# Mutating a minibinder against a methyltransferase DNA binding domain protein

The target is the methylated-DNA-[protein]-cysteine S-methyltransferase DNA binding domain-containing protein from Bacillota.

Target sequence: MNAFTKNAVEIIQSIPEGKVMTYGQIAALAGSPRGARQVVRILHSMSRKYKLCWHRVVSAQGKISIKDEEGYRLQIMLLQDEGVVVTNDGYVDLQQYGA

Starting binder sequence: MSEEEKEDMKEIMRNLAKYFIRELIEAEDYEEAKEEIELFIRDARDLGADVEALEEARDVIAKKIEDEEVPEEKKEFLKLFKEMLEDYIKEVAN

The predicted pose of the binder on its target:
């Protein structure tokens, strides 16, 4: 597993309860500011194995971007269980909940 | 690799294949599809996927090729994915 992937996994595992990060924020911290698409692929393939806090990852605008209806609803539910407010349009306030 | 680590890699490769299948179904042309497939292979190499895990990905692709809901022109991209992955499997098995 290369250094970027190891770093991204550790960052996602460490997002505090009640906080979110963006795909781009994780990529920059992992060592490649242009690696947001790689972060998406890491989340799709590795979340179960490495117990990634995937529900704490949102888009640059704070939007829950999962297209699958069940996944979308699950992410909202998990965030709400942690006290994170999600708007009716699927947005999280990054100033308040950003890590 | 332990037996648990081998099973984990199989799950990772199945899920990665499912992600790229979605990307290929949305690809506009052959060149875009080929570029996405090359990214899959790069990801698989970077993860150190073994032959058994790569074969799991191939099987996911093969099943999707038989899915009647996939348009025929998109099946050509999935067939290219399967072919390029099979070539990579031969490289790893060597």

Every structure and binding outcome here is computed, and nothing has been measured.

## Step 1: Asp43 to Gln

The model suggests that Asp43 to Gln, in the binder's second helix, lowers affinity relative to the starting design. The mutation replaces a negative charge with a longer, neutral amide. Neither version has a reliable placement on the target, so contacts cannot explain the loss. Asp43 stays.

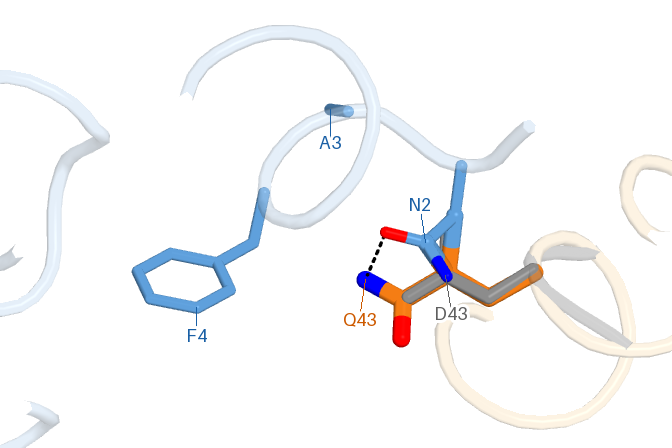
Asp43 to Gln, with the old binder laid onto the new pose, showing the old side chain in gray, the new one in orange and target Asn2, Ala3 and Phe4 in blue. Throughout, dashed lines are the polar contacts of just the one model drawn; the discussion ignores those that don't recur across predictions.

## Step 2: Tyr19 to Ala

The Tyr19 to Ala variant is predicted to bind worse than the starting design. It cuts an aromatic side chain on the first helix back to a methyl group. Both poses are uncertain, so no particular lost contact can be blamed. Tyr19 is retained.

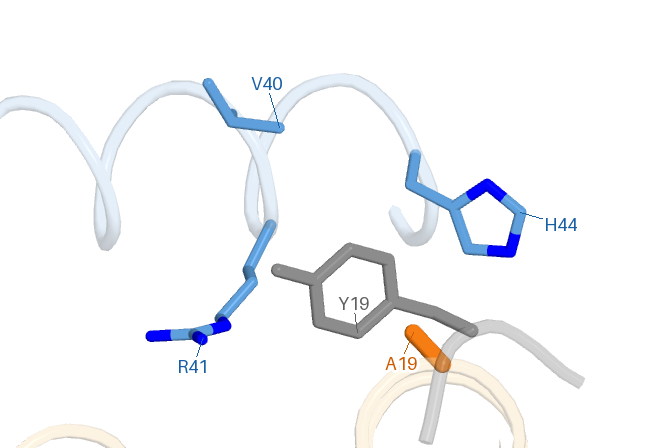
Tyr19 to Ala, with target Val40, Arg41 and His44.

## Step 3: Leu47 to Tyr

With Leu47 changed to Tyr, the binder is expected to hold the target far more tightly than the starting design does. A credible pose now emerges, in which Tyr47, on the second helix, rests against target Thr5 and Met46. The broad ring may cover this largely nonpolar patch better than leucine can, helping to fix the binder's orientation. This becomes the best design so far.

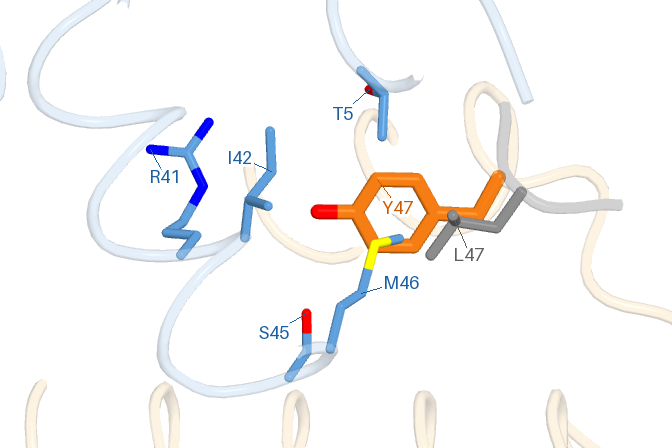
Leu47 to Tyr, with target Thr5, Arg41, Ile42, Ser45 and Met46.

## Step 4: Leu39 to Asp

Leu39 to Asp, also in the second helix, greatly strengthens predicted binding. Leucine only grazes target Arg41, while aspartate makes light contact with both Arg37 and Arg41. Binder Tyr47 also gains packing against target Ile42. A negative charge plausibly suits these arginines better than a hydrocarbon does, even without close contact. Asp39 is carried forward with Tyr47.

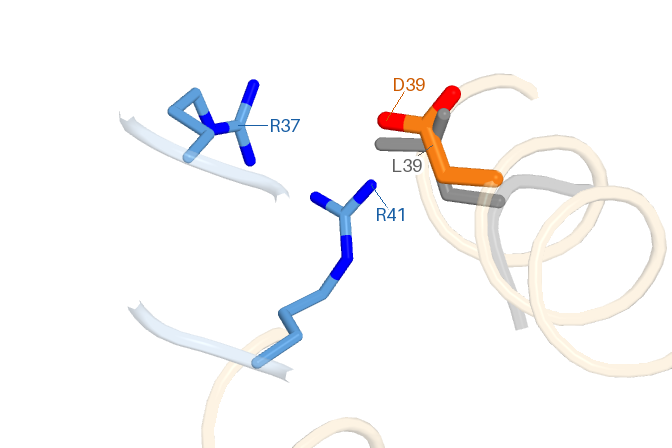
Leu39 to Asp, with target Arg37 and Arg41.

## Step 5: Tyr30 to Arg

The model suggests that Tyr30 to Arg leaves affinity about where it is in the best design so far. Neither side chain at this second-helix position keeps in contact with the target, which may be why so large a chemical change matters so little. Tyr30 stays.

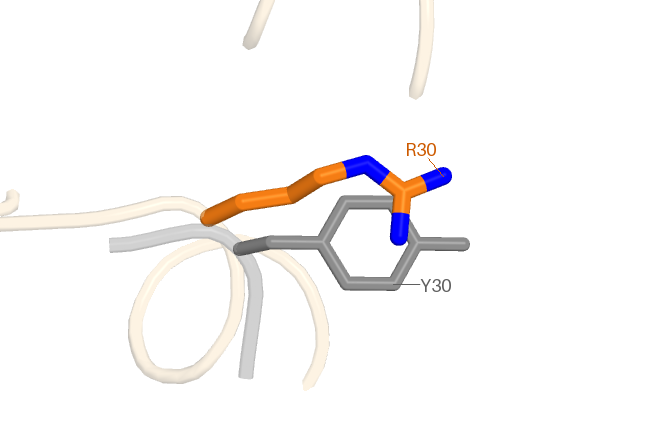
Tyr30 to Arg, with no target residue near enough to draw.

## Step 6: Asp43 to Glu

The Asp43 to Glu variant is predicted to bind far worse than the best design so far. Either acid lies against target Arg41 and forms a salt bridge with it. Elsewhere, binder Glu36 gains a bridge to Arg41, but Tyr47 loses its packing against target Ile42. Accommodating the extra methylene may shift the second helix and loosen its fit. Asp43 is kept.

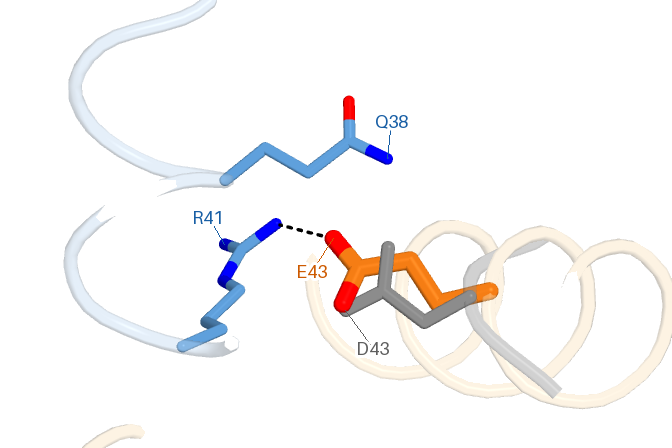
Asp43 to Glu, with target Gln38 and Arg41.

## Step 7: Leu16 to Arg

With Leu16 changed to Arg, the binder is expected to hold the target far less tightly than the best design so far. Leu16, on the first helix, sits against target Arg41 and Ser45, whereas the variant cannot be placed reliably. A long, positive side chain beside Arg41 probably brings both crowding and repulsion. Leu16 stays.

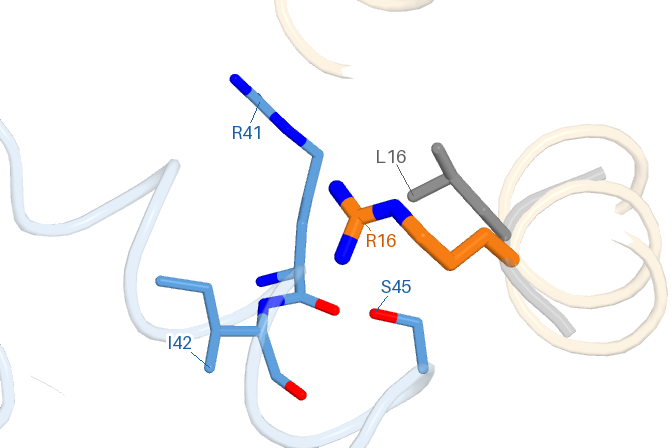
Leu16 to Arg, laid onto the earlier design's pose, with target Arg41, Ile42 and Ser45.

## Step 8: Asn15 to Phe

Asn15 to Phe, in the first helix, greatly weakens predicted binding. Asparagine fits against target Ser45, and with phenylalanine the pose becomes uncertain. The position may need a small polar group where the binder runs close to the target helix. The mutation is dropped.

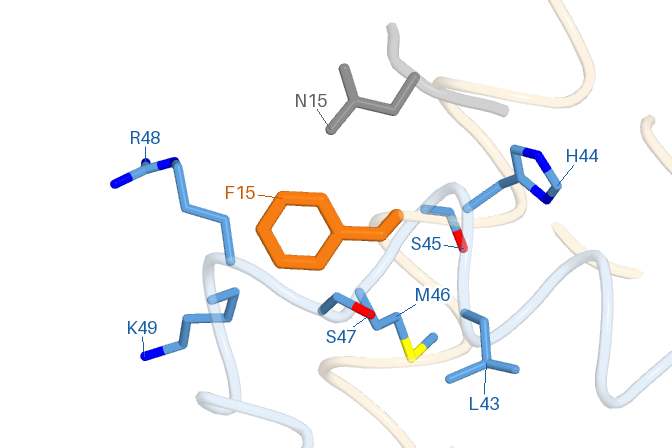
Asn15 to Phe, laid onto the earlier design's pose, with the target stretch from Leu43 to Lys49.

## Step 9: Asp50 to Pro

The model suggests that Asp50 to Pro raises affinity above that of the best design so far. This loop position makes no lasting contact with the target before or after, so contacts do not explain the gain. Proline restricts the backbone and might steady the loop just beyond binder Tyr47. Pro50 joins Asp39 and Tyr47 in the best design so far.

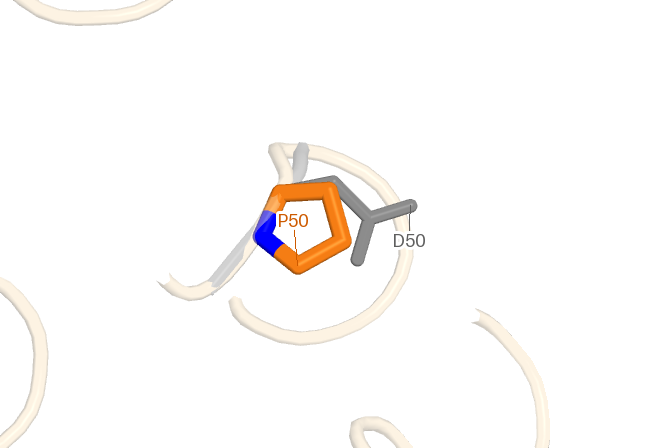
Asp50 to Pro, with no target residue close enough to show.

## Step 10: Ile12 to Met

The Ile12 to Met variant is predicted to bind far worse than the best design so far. On the first helix, isoleucine nestles against target Ser45, Met46 and Tyr50. Methionine keeps Ser45 and Met46 but loses Tyr50.

The changes spread. Binder Glu11 gains packing against target Arg48, while Asp43 and Tyr47 gain hydrogen bonds to target Gln38 and Ser45, respectively. However, binder Asn15 loses its packing and hydrogen bond with target Ser45, and binder Asp46 loses its backbone hydrogen bond with target Asn2. The longer, flexible side chain seems to reseat the binder less favorably despite the new contacts. Ile12 stays.

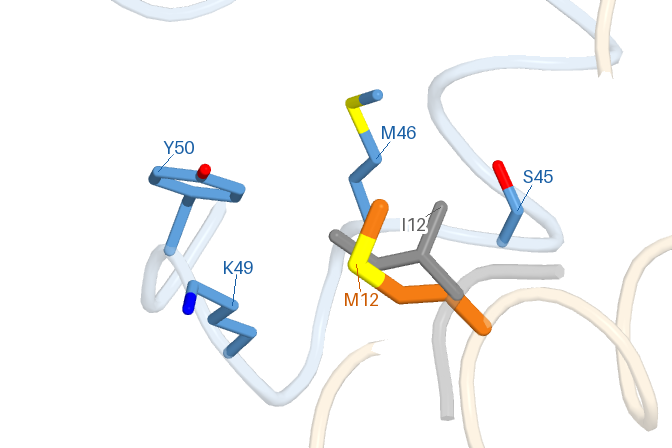
Ile12 to Met, with target Ser45, Met46, Lys49 and Tyr50.

## Step 11: Asp43 to Glu, with Pro50 present

With Asp43 changed to Glu, now alongside Pro50, the binder is expected to hold the target far less tightly than the best design so far. Packing and the salt bridge with target Arg41 again survive, and binder Glu36 again gains a bridge to that arginine. This time binder Ile12 loses contact with target Ser45 and Tyr50, and Asp39 loses a salt bridge that it now makes with target Arg37. The losses differ from those in step 6, but both results suggest that length matters here even when charge is preserved. Asp43 is retained.

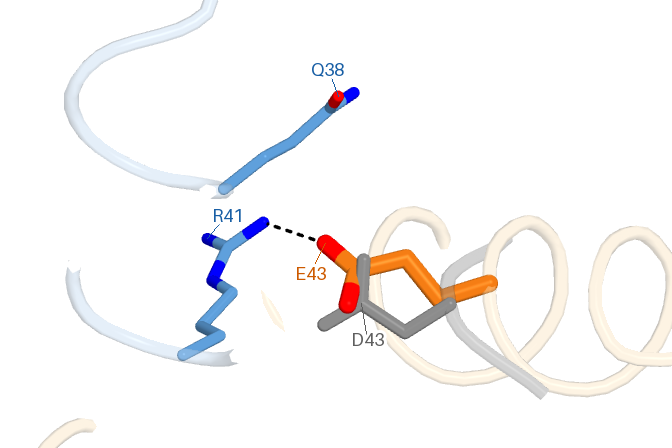
Asp43 to Glu, shown beside target Gln38 and Arg41.

## Step 12: Ile12 to Leu

Ile12 to Leu greatly weakens modelled binding. Isoleucine's fit against target Ser45, Met46 and Tyr50 gives way to a complex with no dependable pose. Leucine has the same atoms but branches farther from the backbone. Together with the methionine result, this suggests that the site needs isoleucine's shape as well as its hydrophobicity. Ile12 is kept.

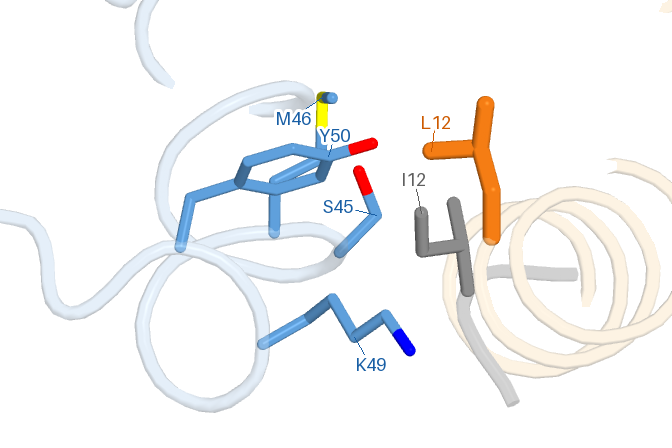
Ile12 to Leu, with target Ser45, Met46, Lys49 and Tyr50.

## Step 13: Asp8 to Glu

The model suggests that Asp8 to Glu, in the first helix, lowers affinity. Both acids touch target Lys49, but only aspartate forms a salt bridge with it. Binder Arg22 gains a hydrogen bond to target His44, and binder Arg42 no longer sits near the like charge of target Arg41. These apparent benefits do not rescue the variant, perhaps because the longer acid positions its charge poorly for Lys49. Asp8 stays.

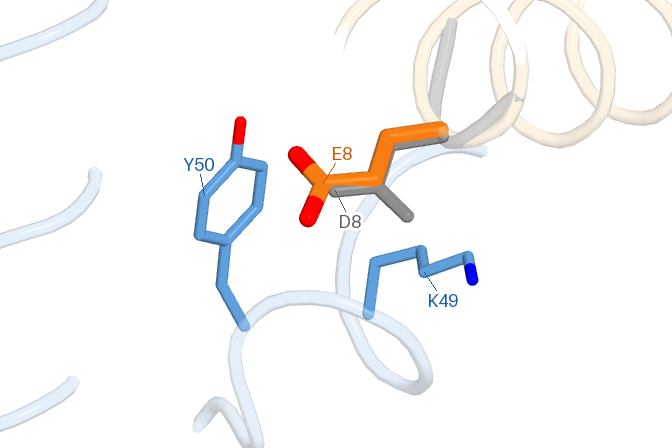
Asp8 to Glu, with target Lys49 and Tyr50.

## Step 14: Asp39 to Met

The Asp39 to Met variant is predicted to bind far worse than the best design so far. Aspartate forms salt bridges with target Arg37 and Arg41, while methionine merely leans on Arg41. Binder Tyr47 loses contact with target Ile42, although the close approach of binder Arg42 to target Arg41 also disappears. Like the original leucine, a nonpolar side chain seems a poor partner for this positive patch. Asp39 is retained.

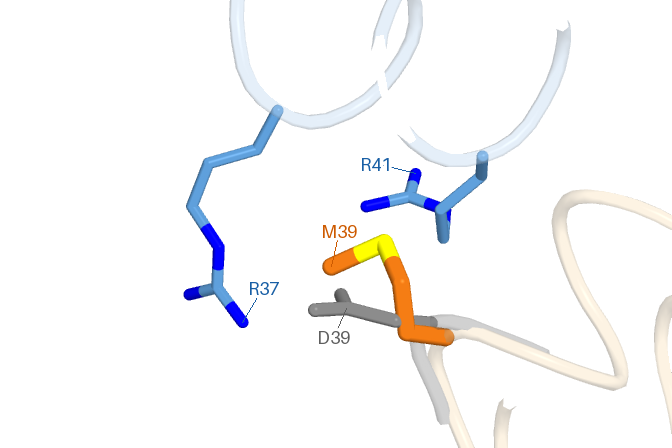
Asp39 to Met, with target Arg37 and Arg41.

## Step 15: Asn15 to Leu

With Asn15 changed to Leu, the binder is expected to hold the target far less tightly than the best design so far. Asparagine lies against target Ser45 and hydrogen bonds to its backbone, whereas the variant has no trustworthy placement. Leucine is similar in size, but its side chain, like phenylalanine's, cannot hydrogen bond. The polar amide is therefore the likely requirement. Asn15 stays.

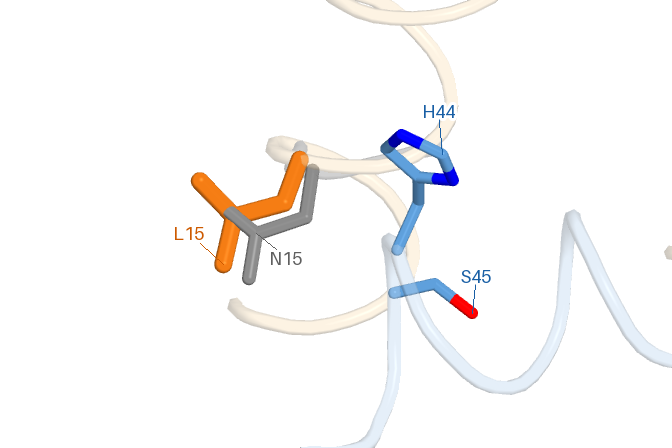
Asn15 to Leu, laid onto the earlier design's pose, with target His44 and Ser45.

## Step 16: Asp43 to Tyr

Asp43 to Tyr greatly weakens predicted binding. Aspartate offers target Arg41 both packing and a salt bridge, and with tyrosine the pose is no longer reliable. The ring adds bulk and removes the charge. Taken with the glutamine and glutamate results, this points to a need for a side chain that is both short and acidic. The mutation is dropped.

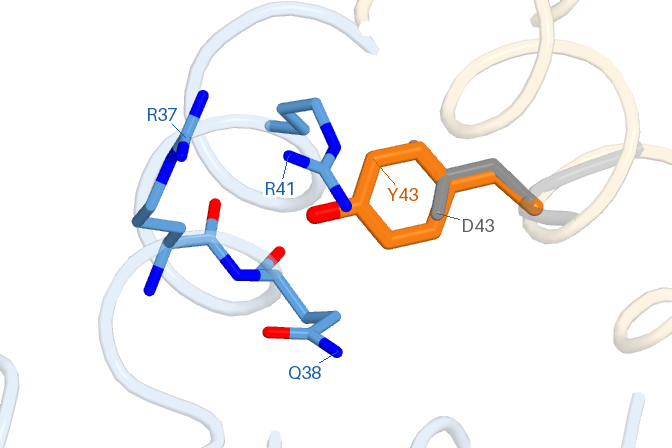
Asp43 to Tyr, laid onto the earlier design's pose, with target Arg37, Gln38 and Arg41.

## The final design: Leu39 to Asp, Leu47 to Tyr and Asp50 to Pro

The best design overall is the one reached in step 9. It is predicted to bind far better than the starting design, and its interface is modelled with confidence.

Final binder sequence: MSEEEKEDMKEIMRNLAKYFIRELIEAEDYEEAKEEIEDFIRDARDYGAPVEALEEARDVIAKKIEDEEVPEEKKEFLKLFKEMLEDYIKEVAN

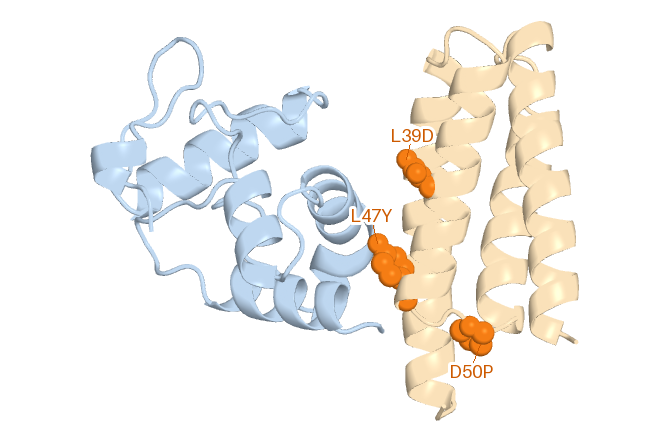
The whole final complex, with the target in pale blue, the binder in pale orange and the mutated side chains Asp39, Tyr47 and Pro50 as orange spheres.

## What this target wants from a binder

The predictions favor short acids facing the target's positive residues: binder Asp39 at Arg37 and Arg41, Asp43 at Arg41, and Asp8 at Lys49. They also favor closely fitted packing around target Ser45 and Met46. The binder's aromatic Tyr47 covers target Thr5, Ile42 and Met46, while its branched Ile12 meets Ser45, Met46 and Tyr50. Binder Leu16 supplies a nonpolar surface against Ser45, and Asn15 offers an amide to that serine's backbone. Away from the contacts, proline is preferred to aspartate at binder position 50.

In the final model, binder Tyr19 lies against target Val40, Arg41 and His44, although its only replacement comes before there is a reliable pose. Binder Glu11, Phe20, Glu26, Glu36 and Asp46 also contact the target, but their importance is untested.

The predictions argue against lengthening the binder's acids at positions 8 and 43, removing the charge at 39 or 43, placing a hydrophobic residue at 15, or putting arginine at 16. Even leucine or methionine in place of Ile12 carries a large predicted cost, so the favored binder matches this surface in side-chain length and shape as well as in charge.